Target, a bacterial cytoplasmic protein: MVIGACKIVLRIPDSQSLKSKRYIVRKIKDRVRHRFNVSISEVDDQDLWQVTSIGFATVSNDRKIVQSTLDQVVNMVEDMGVGELLDYTIEIL

Starting nanobody, numbered sequentially: QVQLQESGGGLVQAGGSLRLSCAASGRTDGLKEMAWFRQTPGKEREFVAAIVYSRDMTLYADSVKGRLTISRGNAKNTVSLQMNVLKPDDTAVYYCAAIVDIEGGAAEYWGQGTQVTVSS

Predicted structure:
Amino acid sequence: MVIGACKIVLRIPDSQSLKSKRYIVRKIKDRVRHRFNVSISEVDDQDLWQVTSIGFATVSNDRKIVQSTLDQVVNMVEDMGVGELLDYTIEIL
Amino acid sequence: QVQLQESGGGLVQAGGSLRLSCAASGRTDGLKEMAWFRQTPGKEREFVAAIVYSRDMTLYADSVKGRLTISRGNAKNTVSLQMNVLKPDDTAVYYCAAIVDIEGGAAEYWGQGTQVTVSS
Repeated sequence: MVIGACKIVLRIPDSQSLKSKRYIVRKIKDRVRHRFNVSISEVDDQDLWQVTSIGFATVSNDRKIVQSTLDQVVNMVEDMGVGELLDYTIEIL
Repeated sequence: QVQLQESGGGLVQAGGSLRLSCAASGRTDGLKEMAWFRQTPGKEREFVAAIVYSRDMTLYADSVKGRLTISRGNAKNTVSLQMNVLKPDDTAVYYCAAIVDIEGGAAEYWGQGTQVTVSS
């Protein structure tokens, strides 16, 4: 059993309120969950106007599948164009 | 609970400079970030700049990068906005805002606003 986890930190420059940030974060979570079998949540920075930290995880029997899924989620989030990726970390267990 | 007091607004010619200041008082021991927003009549309030204490970072709207600088003031829980090379488009009411951790979550506080007018 292989478990992969990723945490990304995003700057959301179009956010003008905590409410608008939460809406953008919900859009990210919904888009990712629609295409990928991952658990995903805002894991930090809920109280910042223009920064969010989003964590997601997946499980498989194949390390390559786990790594590919995490990479594709990061790429999808970048391609959405809603934010600047400030940092991310990946952990394969 | 938290009061924000802005100062430094006024009338200035295009190309000029102003320095805005904002002080947070009251129950500020959970202060997470302080920011400046601005609003022109008939438009939505727009983000200008922030200091994010929890991540030791400053953030700027693209429209003000290189001209406006947010910094910590000399006094505790004070921020300033140095505004250089001002343009008529910078005319707005400038609001100081803060996010503070309180029991039950985070709370958002706003100042009364200070008028900045840039004449051509």

All structures and effects come from computational prediction and scoring, with none confirmed by experiment.

## Mutant 1

Binder E33 contacts target L48 and W49, A106 meets target D47, M57 grazes the target and M34 has no steady contact. What does E33Q/M34E/M57L/A106Y do?

Prediction: The mutant ranks higher and becomes the baseline. Q33 adds a hydrogen bond to target D47's backbone, and Y106 reaches target L18. Either could help, though neither is tested alone.

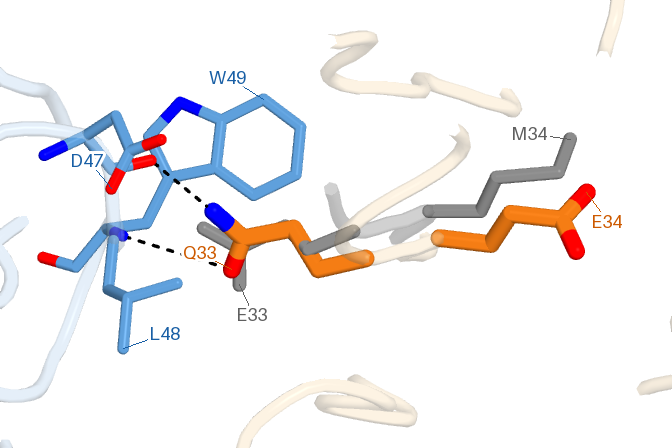
E33Q/M34E near target D47, L48 and W49, with old side chains gray, new ones orange and target residues blue. Each close-up shows one of several predicted models, with close polar atoms joined by dashes; the text goes by what most predictions agree on, which may be fewer bonds.

## Mutant 2

Binder K32 forms a salt bridge with target D47, which Y106 also touches; S54 and L57 are peripheral. How does K32V/S54G/L57W/Y106D fare?

Prediction: It is far inferior by the score, with no reliable placement. Removing a positive charge and adding a negative one near target D47 may cause repulsion.

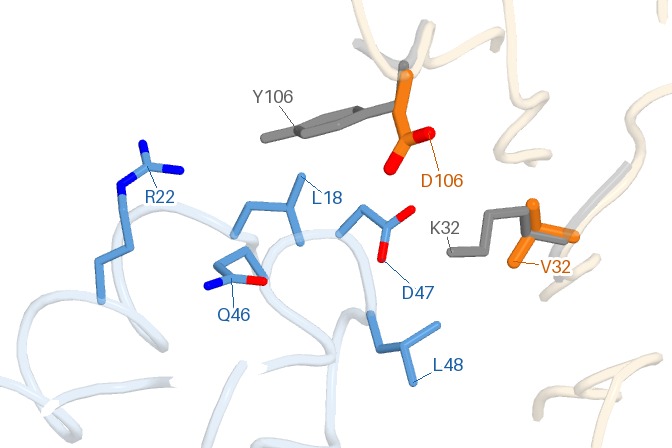
Y106D/K32V overlaid on the baseline pose, near target L18 and D47.

## Mutant 3

Binder S54 brushes target L48, and L57 skims target V51 and L86. Does S54T/L57M matter?

Prediction: The ranking hardly moves, and the baseline stays. M57 rests against target L86, but these conservative substitutions seem to add little.

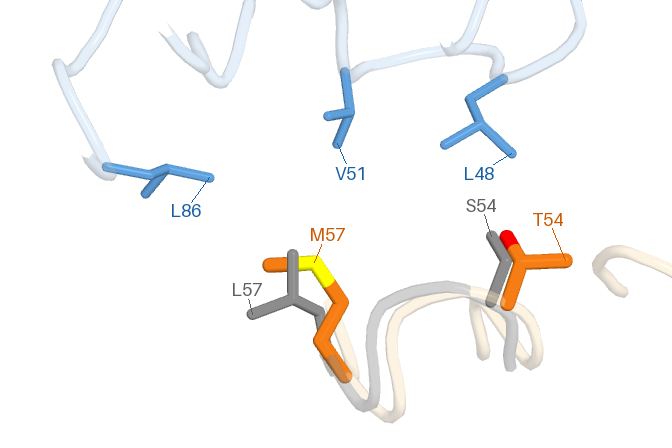
L57M/S54T beside target L48, V51 and L86.

## Mutant 4

Binder L59 lies against target R11, while E108 hydrogen-bonds to target W49. What follows from L59V/E108I?

Prediction: Computed binding goes down sharply. V59 retains contact, but I108 cannot accept a hydrogen bond, a plausible cost. Binder Q33 also loses its bond to target D47.

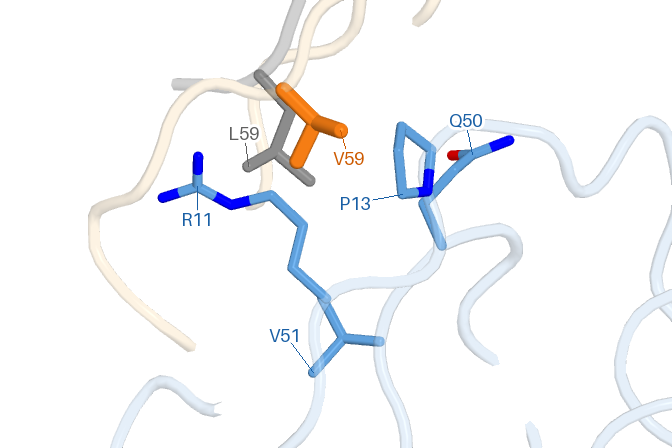
L59V among target R11, Q50 and V51.

## Mutant 5

Binder I99 touches target L18, D47 and W49, and L59 meets target R11. What happens with L59W/I99Y?

Prediction: The modelled interface deteriorates greatly, leaving the pose uncertain. One or both rings may be too bulky for spaces suited to aliphatic side chains.

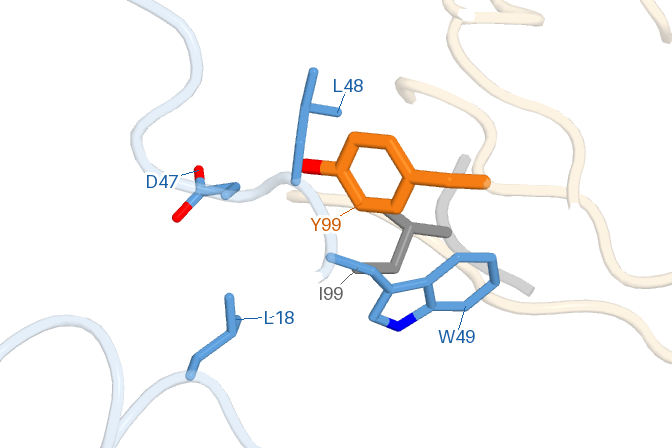
I99Y near target L18, D47 and W49.

## Mutant 6

Binder A35 sits against target W49, and S54 only grazes target L48. How does A35G/S54K compare?

Prediction: It is superior by the score and becomes the baseline. K54 forms salt bridges with target D44, D45 and D47, probably a good charge match for this acidic loop. G35 may contribute by making room, as target W49 now meets binder A50.

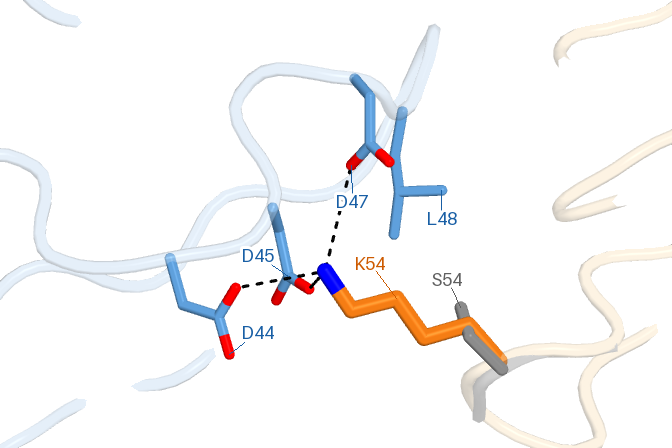
S54K beside target D44, D45 and D47.

## Mutant 7

Binder E34 is marginally in touch with target W49, as L57 is with target V51 and L86. Where does E34L/L57F rank?

Prediction: Much lower. Neither new residue holds a steady contact, and binder F47 stops resting against target Q16. These small changes do not explain so large a drop.

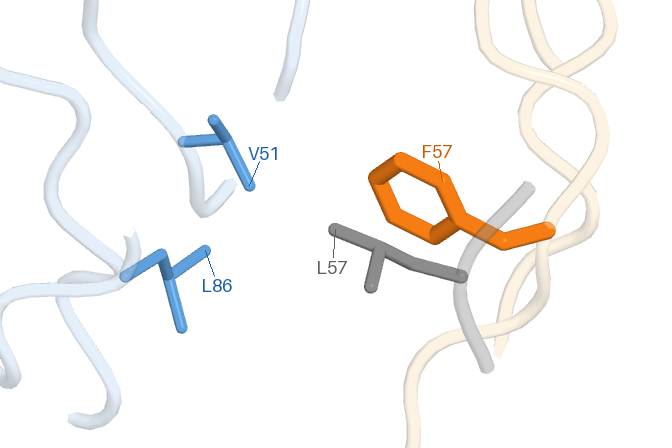
L57F near target V51 and L86.

## Mutant 8

Binder I99 leans on target W49, to which E108 hydrogen-bonds. What is the effect of I99S/E108D?

Prediction: Computed binding goes down steeply. D108 keeps the hydrogen bond, whereas small, polar S99 scarcely reaches the target. Lost hydrophobic cover for the tryptophan is the likelier cause.

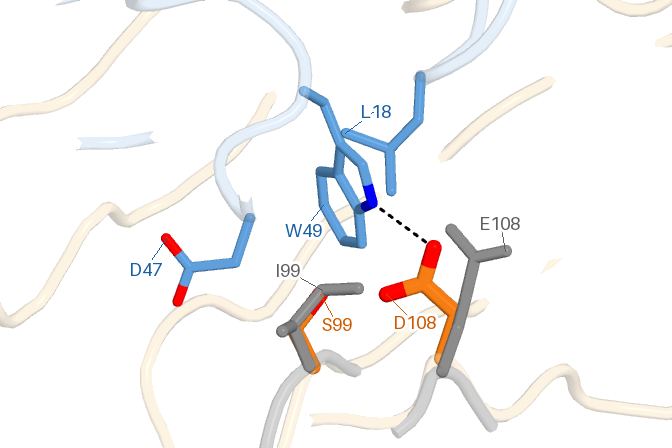
I99S/E108D around target L18, D47 and W49.

## Mutant 9

Binder R55 pairs with target D45 and hydrogen-bonds to target S53. Y106 contacts target L18, Q46 and D47, E108 bonds to target W49, and A98 grazes it. What comes of R55L/A98T/Y106E/E108L?

Prediction: The mutant ranks far lower and has no dependable pose. It removes polar anchors and adds an acid near the acidic loop, so several causes are possible.

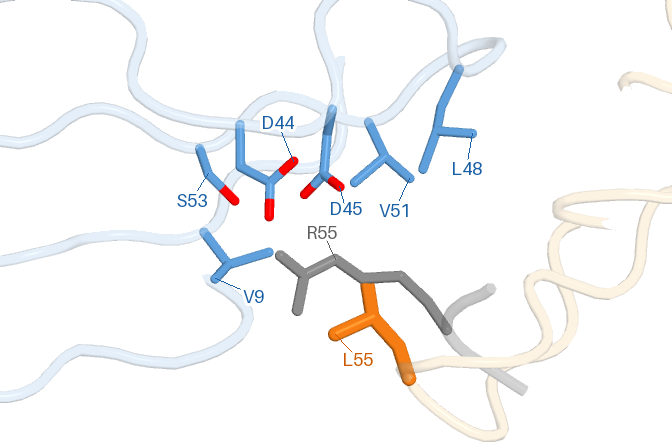
R55L near target V9, D45 and S53.

## Mutant 10

Binder K32 now only brushes target D47, while R55 spans target V9, D45 and S53. How does K32Y/R55H perform?

Prediction: The modelled interface deteriorates. Y32 contacts target D47, and H55 hydrogen-bonds to target D45. Shorter and mostly neutral, histidine gives up arginine's salt bridge and reach, which probably matters. Binder K54 also loses its pairing with target D47.

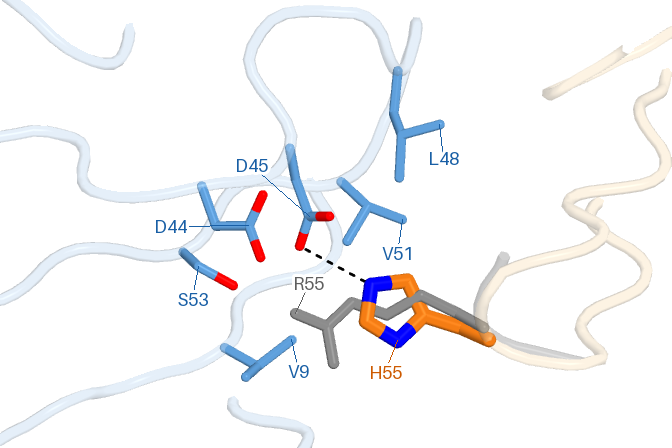
R55H among target V9, D45 and S53.

## Mutant 11

Binder K32 remains at the fringe of target D47, and I99 adjoins target W49. What does K32I/I99V bring?

Prediction: Computed binding goes up, making this the baseline. I32 settles against target D47, V99 stays on target W49, and binder D101 no longer sits close to the like-charged D47. With binder K54 serving the acidic loop, lysine at 32 appears dispensable.

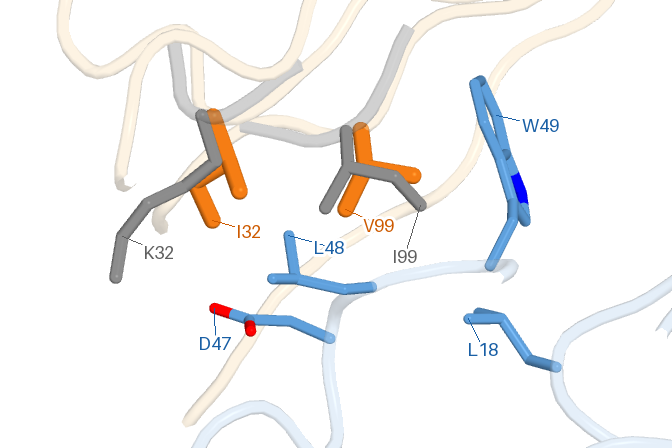
I99V/K32I beside target D47, L48 and W49.

## Mutant 12

Binder G35 and A97 border target W49, R55 pairs with target D45, and L59 meets target R11. How does G35N/R55F/L59Y/A97Q score?

Prediction: It is greatly inferior, and the model cannot settle on a placement. Crowding around the tryptophan and removal of arginine's charge are both plausible causes.

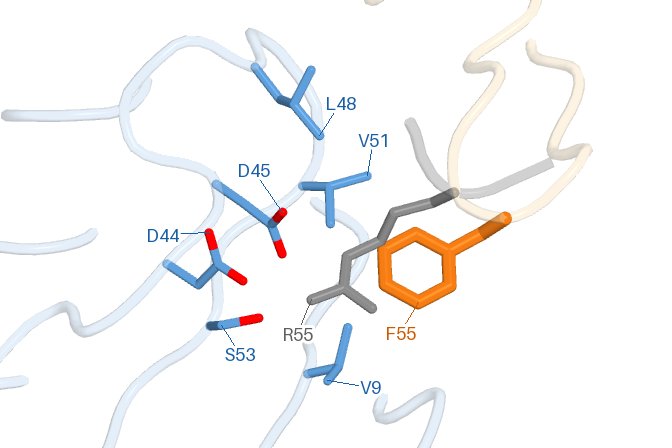
R55F near target V9, D45 and S53.

## Mutant 13

Binder K54 bridges to target D44, D45 and D47, and A97 touches target W49. What changes with K54R/A97L?

Prediction: The mutant ranks lower. R54 keeps its charge but loses target D44 and L48, suggesting a poorer fit. L97 still meets the tryptophan, though it may crowd it.

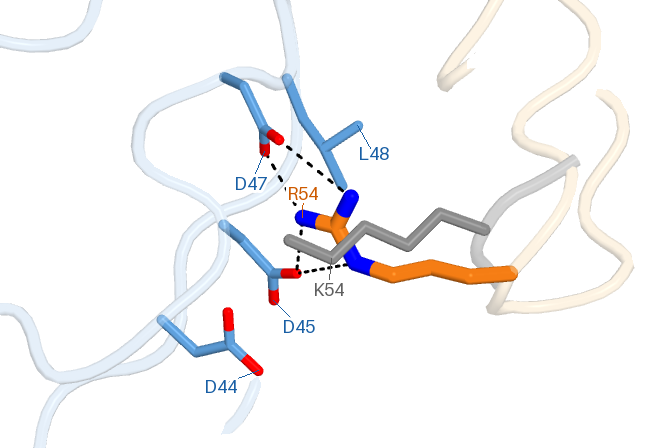
K54R beside target D44, D45, D47 and L48.

## Mutant 14

Binder Q33 hydrogen-bonds to target D47's backbone and contacts target L48 and W49; A97 also meets that tryptophan. What about Q33I/A97L?

Prediction: Computed binding goes far down, and no trustworthy pose emerges. A97L did less harm in mutant 13, pointing tentatively to isoleucine's inability to make the side-chain hydrogen bond.

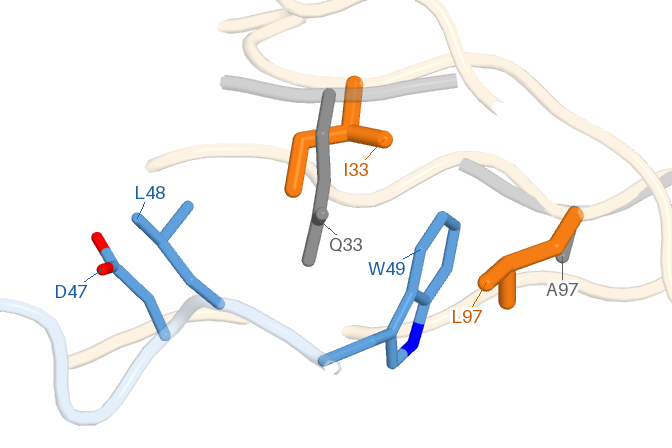
Q33I/A97L overlaid on the baseline pose, near target D47, L48 and W49.

## Mutant 15

Binder R55 engages target V9, D45, L48 and S53, while L57 skims target V51 and L86. What results from R55K/L57R?

Prediction: The modelled interface deteriorates severely. K55 retains only the salt bridge to target D45, R57 finds no steady partner, and binder K54 loses target D44 and D45. Charge alone seems insufficient at 55, although R57 may share the blame.

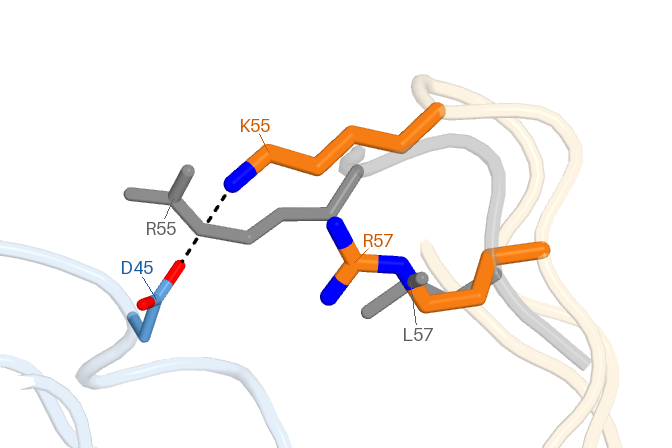
R55K/L57R near target D45, with the old binder overlaid on the new pose.

## Mutant 16

Binder K54 pairs with the target's acidic loop, and A98 grazes target W49. Where does K54L/A98L land?

Prediction: It is inferior by the score. L98 remains peripheral, and L54 has no lasting contact, so the missing salt bridges probably account for the decline.

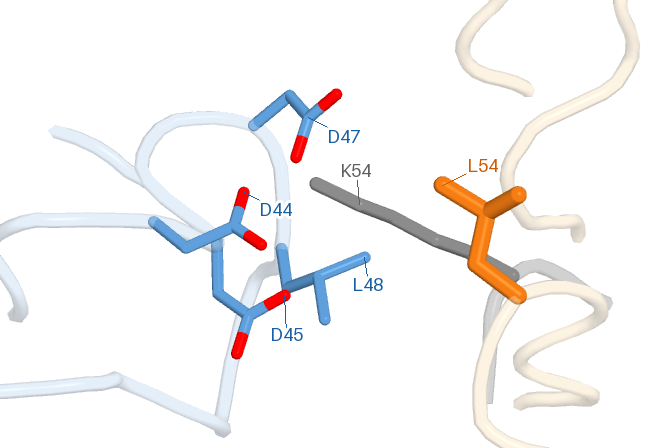
K54L near target D44, D45 and D47.

## Mutant 17

Binder I32 touches target D47, and Y106 covers target L18, Q46 and D47. How does I32F/Y106E fare?

Prediction: Computed binding goes down heavily. F32 keeps its contact, but E106 meets only the like-charged target D47. Lost ring packing and repulsion are likely contributors.

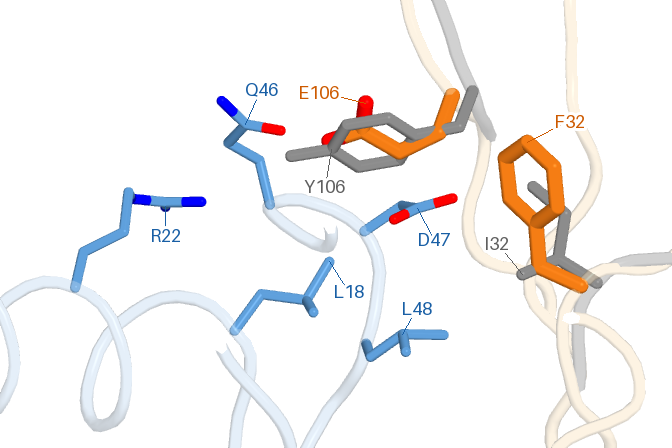
Y106E/I32F around target L18, Q46 and D47.

## Mutant 18

Binder A97 abuts target W49, and Y106 extends to target L18 and Q46. What does A97W/Y106S yield?

Prediction: It ranks much lower. S106 reaches only target D47. W97 contacts target W49 but may displace it, since binder Q33 and A50 no longer nestle against it.

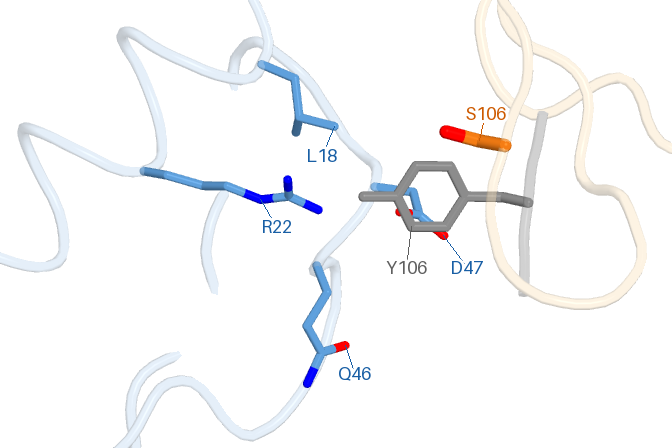
Y106S near target L18, Q46 and D47.

## The final design

Mutant 11 is the overall best. It carries K32I/E33Q/M34E/A35G/S54K/M57L/I99V/A106Y and ranks far above the start, with a confidently modelled interface.

Final sequence: QVQLQESGGGLVQAGGSLRLSCAASGRTDGLIQEGWFRQTPGKEREFVAAIVYKRDLTLYADSVKGRLTISRGNAKNTVSLQMNVLKPDDTAVYYCAAVVDIEGGYAEYWGQGTQVTVSS

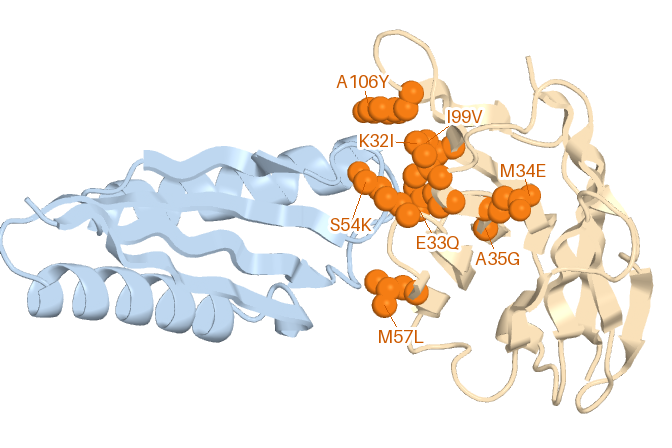
The final complex, target pale blue and binder pale orange, with substituted side chains as orange spheres.

The predictions favor a binder that grips the target's loop from D44 to W49, though paired and larger sets of substitutions leave individual roles inferred. Target W49 suits a hydrophobic pocket of binder F37, A50, A97 and V99, with a small residue at 35 and a hydrogen-bond acceptor such as E108. The acidic stretch suits lysine at binder 54 and arginine at 55, which also reaches target V9 and S53. Binder Q33 bonds to the loop's backbone, I32 rests against target D47, and Y106 extends to target L18. At the edge, binder L59 and Y60 hold target R11, and F47 bonds to target Q16.

The predictions disfavor enlarging binder 97, placing serine or tyrosine at 99, putting acidic or small residues at 106, and adding rings at 32, 57 or 59. Even exchanging lysine and arginine at 54 or 55 appears only in lower-ranking mutants.